The target is an HTH araC/xylS-type domain-containing protein from bacteria.

Target sequence: MLLSKSGDTLFNLADQEGRYGRIAAVLQEIHTNYSSTLNVADLANAANMSVSSFHTAFRNVTLESPIQYIKKVRLNKGRELICFQGKRVNEAADMVGYSSAAQFSREFKRQFNLAPKDAAHQAA

Starting nanobody, numbered sequentially along the chain, as is the target: QVQLVESGGGLVQAGGSLRLSCAASRSTVRLYDMGWYRQAPGKQRELVADIYDDGSTFYADSVKGRFTIARDNAKNTAYLQMNSLKPEDTAVYYCNAEDENRINEELWGQGTQVTVSS

A model of the two together, with the target as the first chain:
Amino acid sequence: MLLSKSGDTLFNLADQEGRYGRIAAVLQEIHTNYSSTLNVADLANAANMSVSSFHTAFRNVTLESPIQYIKKVRLNKGRELICFQGKRVNEAADMVGYSSAAQFSREFKRQFNLAPKDAAHQAA
Amino acid sequence: QVQLVESGGGLVQAGGSLRLSCAASRSTVRLYDMGWYRQAPGKQRELVADIYDDGSTFYADSVKGRFTIARDNAKNTAYLQMNSLKPEDTAVYYCNAEDENRINEELWGQGTQVTVSS
């Protein structure tokens, strides 16, 4: 079987590149829809993967779990809104999908080692 | 259907201790960040403590040094050790957690009563 080992190897490399591309497409969806409720089952389905395979592939590409990544996207966008667009803390929290400004502020400080209002002052 | 189940509440005298536990009703769910809130009659629900996926913690100023939050990821369980209890700690204590697969939705328990008598 001329294709047995070499064909399997090429097949596996092409399959991994396809999975990388499908994860990259999910990352684009996250960056577009970060403020919405995101179900991992829906993201996995969009990537044509099981939830288990999706978690593994996502961590291989990003070095983070899907929830870790999405939280960072939201907080980075929140920082941009506060620091470069002059939004108030509660406005930024709402715009990035937090229902609680208090939760947003705690997670923001954990991520950046600065409270949101202190980050706004430094950017000014 | 996943629910959080709190246990360990009860009546205790001031200066005493209680340990609260919170576990998911199904072992297949994967919890991310977990926390404890409390609500006294006529007051708003307030944060008591958070424990994050990496084991780091956050405490409300009113409980620092008296309460300790911990987690056991193998059991999907969070614990709140409450020492040096005061009458003002009397409240219904609620566990909350995030499901890693349902992002931007929080799970809540039914609550457990803690009553601290003087």

Nothing here is measured in a lab: the structures and the effect of each mutation are all computed predictions.

In round 1, predicted binding to the target under N101E is greatly impaired. In the starting design, N101 in CDR3 lies against target V40, pairs backbones with it and hydrogen-bonds to target H55. The glutamate only grazes target N39. Its neighbour E100 takes over the old contacts, while binder I103 loses its hold on target L38, V40 and P66, which suggests that the loop slips out of register. The starting design remains the template.

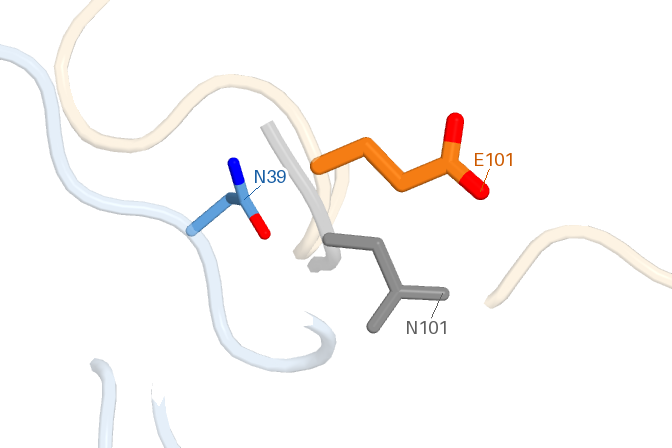
N101E near target N39, with the old binder laid onto the new pose, the old side chain in gray, the new one in orange and the target residue in blue. Only one of the repeated predictions is pictured each time, with dashes for its possible hydrogen bonds; only those that persist from model to model count as bonds in the text.

Bottom line on D54L, in round 2: poorer predicted binding. D54 in CDR2 forms a salt bridge with target R110, which leucine cannot do. The pose shifts, leaving L54 at the fringe of target R59 and Q68, and binder L47 and D50 lose their contacts with target R106. The aspartate probably helps to set the nanobody's orientation, and it stays.

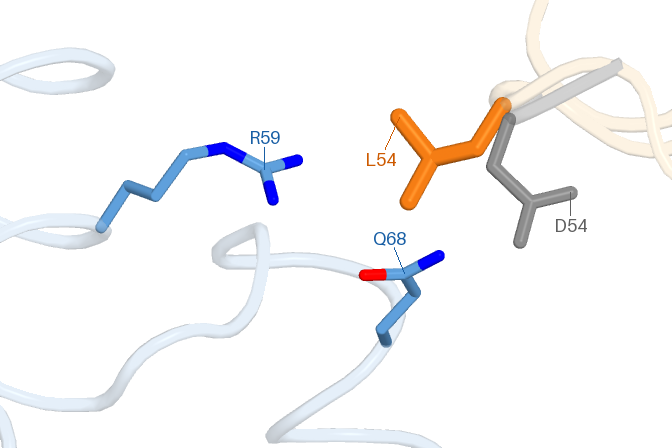
D54L with target R59 and Q68, the old binder laid onto the new pose.

With S56N in place for round 3, modelled binding is about the same as for the template. This CDR2 serine only brushes target R110, and the asparagine finds no lasting partner. Little is lost or gained, and the template is unchanged.

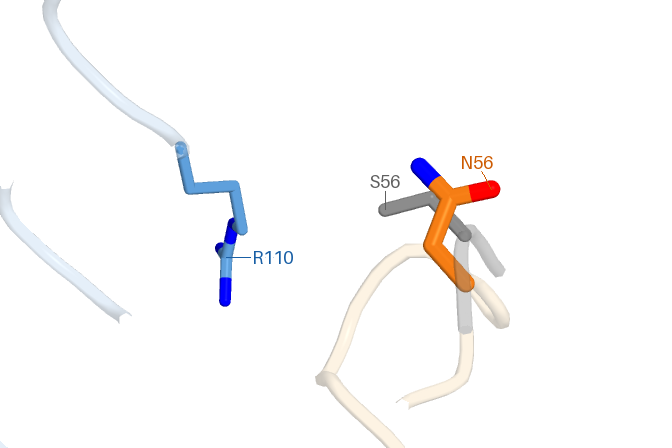
S56N beside target R110.

When it comes to S56D, in round 4, predicted binding gets better. The aspartate turns that marginal contact with target R110 into a salt bridge, although framework Y37 loses its hydrogen bond to target R106. Since the similarly sized asparagine makes no difference, the negative charge is the likely cause. S56D joins the template.

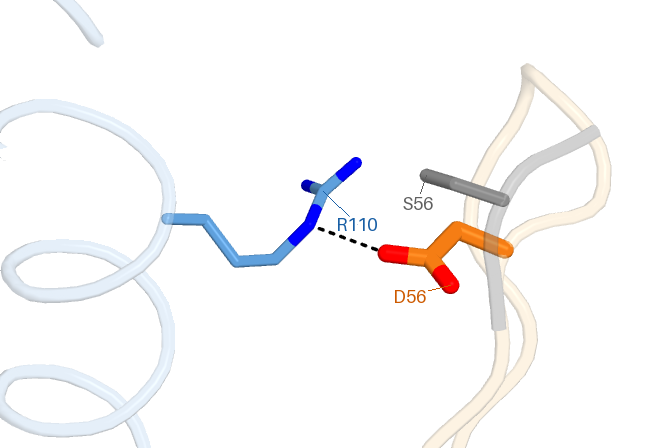
S56D beside target R110.

Taken alone, the D54W variant of round 5 is predicted to bind far less tightly than the template. Tryptophan gives up the salt bridge to target R110 and makes no stable contact in return. Over in CDR3, N104 also loses a hydrogen bond to the backbone of target S36. Even with D56 nearby, the binder appears to need its acid at 54, so the mutation is dropped.

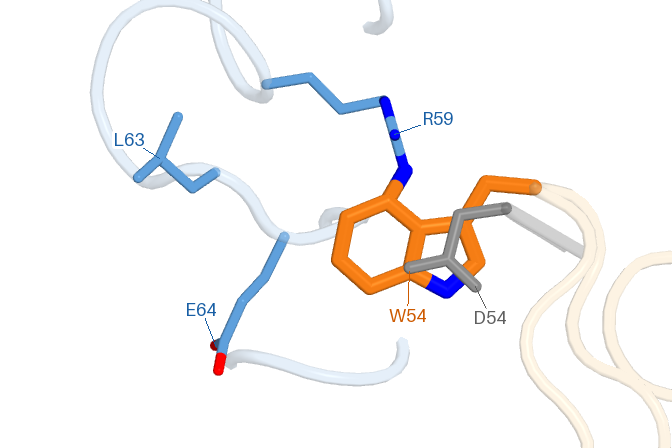
D54W with target R59, L63 and E64, the old binder laid onto the new pose.

In round 6, predicted binding under D33Y and N101D together is improved. In CDR1, D33 sits close to the like charge of target E107, whereas the neutral tyrosine rests against target Q103. In CDR3, D101 keeps the asparagine's contacts with target V40 and H55. Elsewhere, binder Y37 gains a hydrogen bond to target Q103, and target R106 gains packing from binder D50 and a salt bridge from D56, while binder I103 comes away from target V40. Relief of charge repulsion is a plausible contributor, but neither mutation is tested alone. Both enter the template.

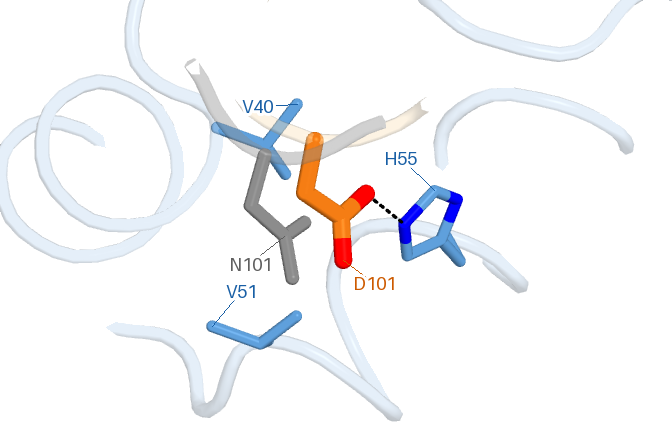
N101D with target V40, V51 and H55.

Bottom line on Y52I, in round 7: much poorer predicted binding. Y52 in CDR2 lies against both target R106 and R110, while isoleucine reaches only R110. The salt bridge to R110 passes from binder D54 to D50, and binder Y32 and Y37 lose contacts with target Q68 and Q103, respectively. A flat ring probably suits the two arginines better than a short, branched side chain does. The template keeps Y52.

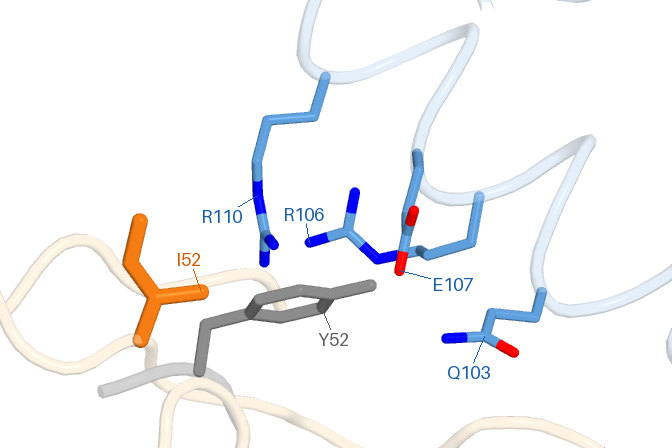
Y52I among target Q103, R106, E107 and R110.

With D50W in place for round 8, computed binding is weaker than for the template. D50 in CDR2 sits against target R106 and forms a salt bridge with it, but the tryptophan merely skims target Q103 and E107. The bridge from binder D56 to R106 goes too. Added bulk seems a poor substitute for charge pairing here, and D50 stays.

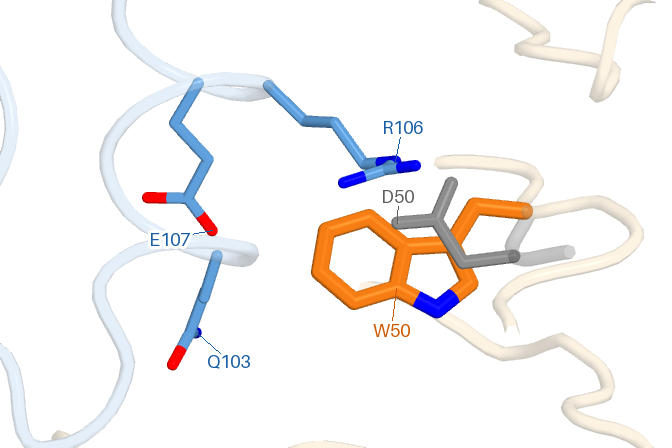
D50W with target Q103, R106 and E107.

When it comes to Y52L, in round 9, predicted binding gets much worse. Where the tyrosine touches target R106 and R110, leucine holds no consistent contact. Binder D54 loses its bridge to R110 and D56 its bridge to R106, though D50 gains one to R110. Alongside the isoleucine result, this suggests that hydrophobicity alone is not enough at 52. The template stands.

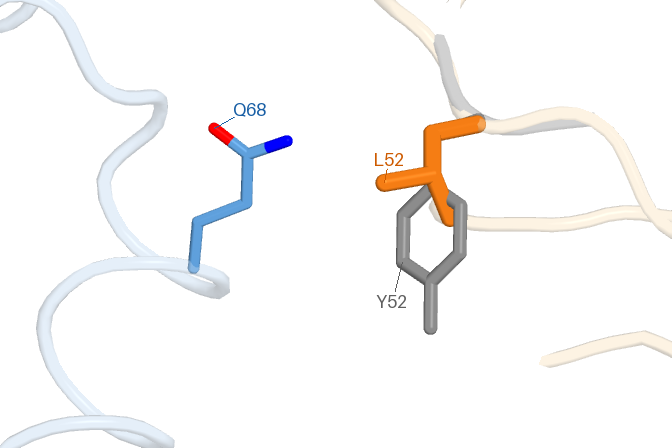
Y52L with target Q68, the old binder laid onto the new pose.

Taken alone, the F58L variant of round 10 is expected to bind less tightly than the template. Both side chains at this CDR2 position lean on target R106, so the direct contact does not explain the result. Around it, however, R106 loses its packing with binder D50 and its bridge to D56. The phenyl ring may help hold the arginine where those acids can reach it, and it is retained.

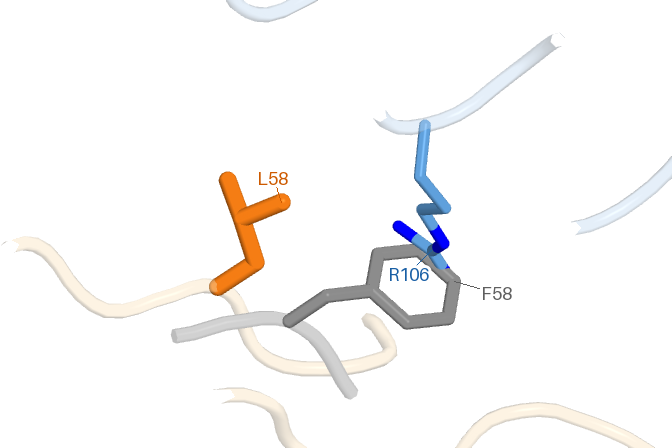
F58L beside target R106.

In round 11, predicted binding under D101M is preserved. Methionine keeps the backbone hydrogen bond to target V40 and trades the hydrogen bond to target H55 for nonpolar contact with A41 and V51. Binder I103 also regains contact with V40. The exchange appears even, and D101 stays. With aspartate and methionine both tolerated, neither charge nor length alone seems to explain the earlier glutamate result.

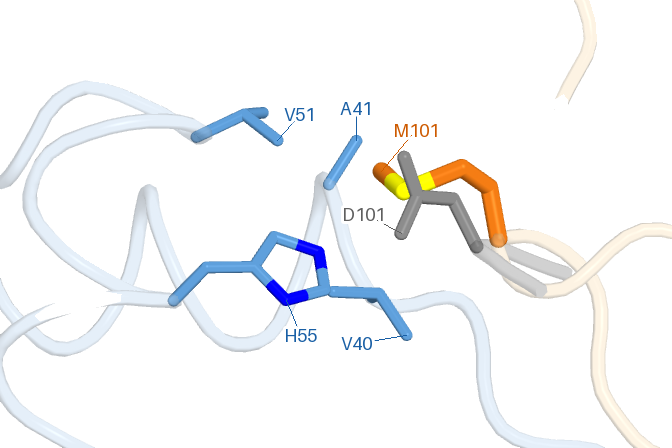
D101M with target V40, A41, V51 and H55.

Bottom line on I103N with E106Y, both in CDR3, in round 12: poorer predicted binding. I103 nestles against target P66, I67 and I70 and pairs backbones with target L38, while asparagine makes only glancing contacts. At binder position 106, a glutamate on the edge of target S99 and Q103 becomes a tyrosine that rests on Q103 and hydrogen-bonds to target K71. Losing the hydrophobic anchor probably outweighs these additions, though the two effects are not separated. Neither mutation is kept.

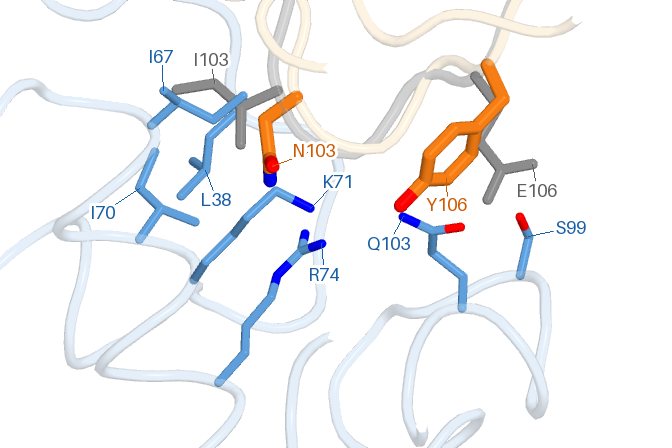
I103N and E106Y with target L38, I67, I70, K71, R74, S99 and Q103.

With Y32E and Y52E in place for round 13, predicted binding is far weaker than for the template. Y32 in CDR1 normally covers target I67, Q68 and K71, and Y52 covers target R106 and R110. The variant cannot be placed reliably on the target, so there are no new contacts to interpret. Acids might seem suited to these basic neighbours, but together they apparently cannot replace the rings. Both tyrosines stay.

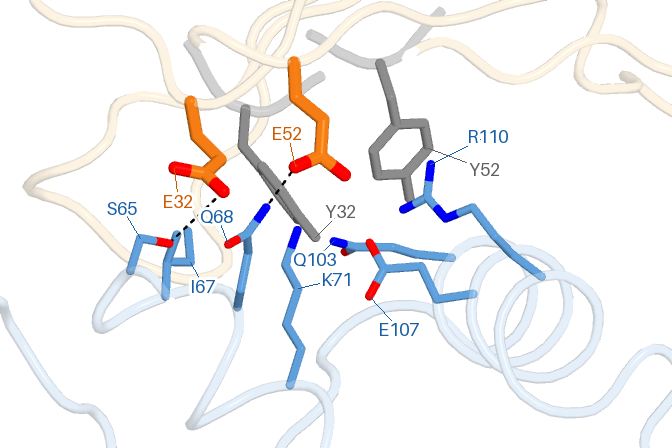
Y32E and Y52E with target residues including I67, Q68, K71, E107 and R110.

When it comes to Y33N, in round 14, modelled binding gets much worse. The ring's contact with target Q103 gives way to a faint one with target R106. Binder Y32, Y37 and D56 also lose contacts with target Q68, Q103 and R106, respectively. Asparagine is neutral too, so the tyrosine probably contributes through its packing, beyond simply avoiding repulsion from target E107. Y33 remains.

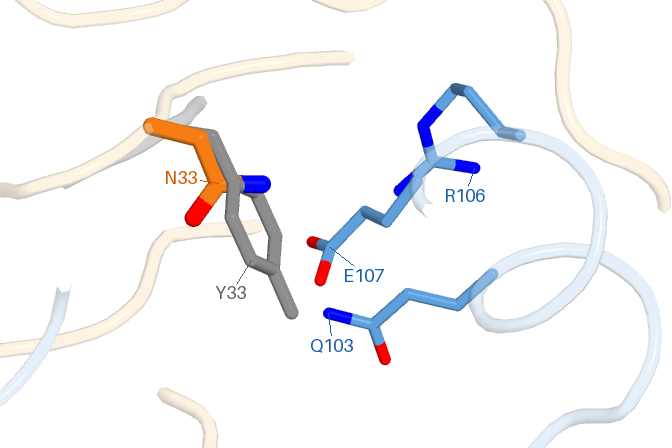
Y33N with target Q103, R106 and E107.

Taken as a pair, F58N and N104G in round 15 give a variant expected to bind about as tightly as the template. N58 still lies against target R106. In CDR3, N104 rests on target R74 and hydrogen-bonds to it and to the backbone of target Y34 and S36, whereas glycine keeps only slight contacts in that area. Meanwhile binder Y32, Y52 and E106 gain contacts with target R110, E107 and S100, respectively. Both mutations could be neutral, or they could cancel, and the pair is not adopted.

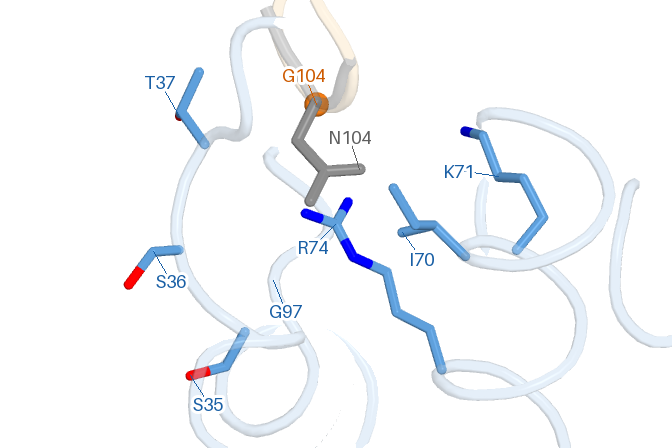
N104G in the double mutant, with target residues including S36, T37, R74 and G97.

In round 16, predicted binding under N104G alone is improved. Glycine again gives up the asparagine's hydrogen bonds and only skirts target T37, R74 and G97, so its own contacts do not explain the gain. It may let the loop settle more comfortably, as binder E106 gains a hydrogen bond to target S100 and binder Y32 gains one to target R110. The comparison also implies that F58N offsets this benefit in the previous round. N104G joins the template.

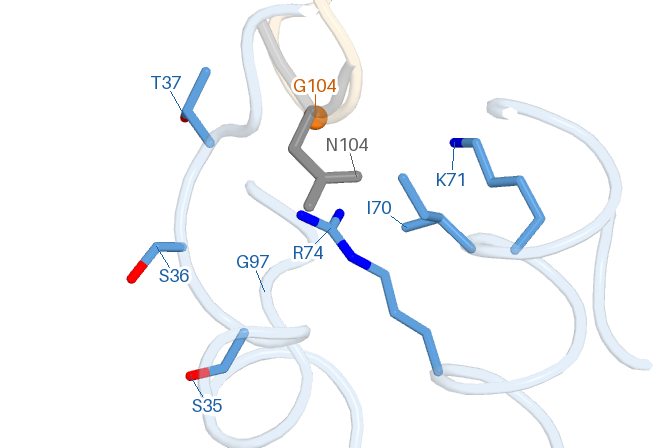
N104G alone, with target residues including S36, T37, R74 and G97.

Bottom line on Y52F, in round 17: predicted binding essentially unaffected. Phenylalanine lies against target R106 and R110 just as tyrosine does, although binder Y32 loses its hydrogen bond to R110. Set against isoleucine and leucine, this points to the aromatic ring as the important feature, with the hydroxyl dispensable. The template keeps Y52.

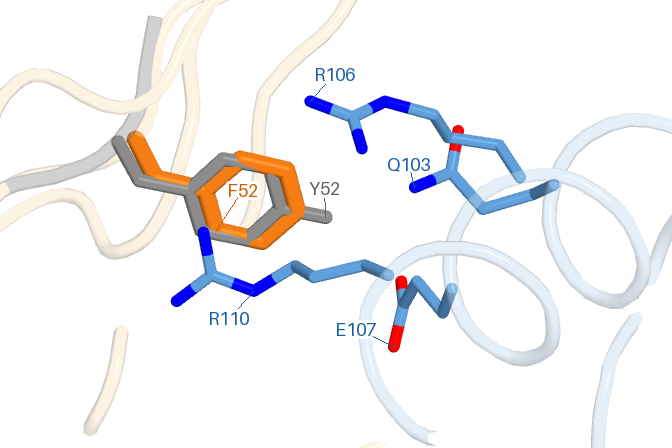
Y52F among target Q103, R106, E107 and R110.

The best design overall is the round 16 template, carrying D33Y, S56D, N101D and N104G. Its interface is modelled with confidence, and it is predicted to bind far better than the starting nanobody.

Final sequence: QVQLVESGGGLVQAGGSLRLSCAASRSTVRLYYMGWYRQAPGKQRELVADIYDDGDTFYADSVKGRFTIARDNAKNTAYLQMNSLKPEDTAVYYCNAEDEDRIGEELWGQGTQVTVSS

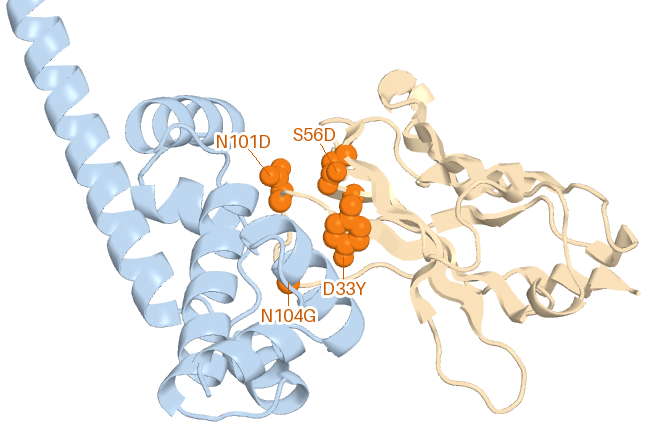
The whole final complex, with the target in pale blue, the binder in pale orange and the side chains that differ from the start as orange spheres.

The predictions favor a binder that surrounds target R106 and R110 with both acids and rings: aspartates at binder positions 50, 54 and 56, tyrosine or phenylalanine at 52, and phenylalanine at 58. In CDR1 they favor tyrosine at 33, against target Q103. Binder Y32 and I103, which cover the surface around target I67, also look worth keeping, though each is changed only alongside another mutation. In CDR3, position 101 accepts asparagine, aspartate or methionine, all of which keep the backbone pairing with target V40, and glycine is preferred to asparagine at 104 despite the hydrogen bonds it gives up.

On the binder, the predictions argue against hydrophobic replacements for the acids at 50 and 54, non-aromatic side chains at 33, 52 and 58, and glutamate at 101. They also favor mutations that leave neighbouring contacts intact: variants predicted to bind more weakly repeatedly lose the hydrogen bond from binder Y37 to target Q103 and the salt bridge from binder D56 to target R106, even though neither binder residue is itself changed.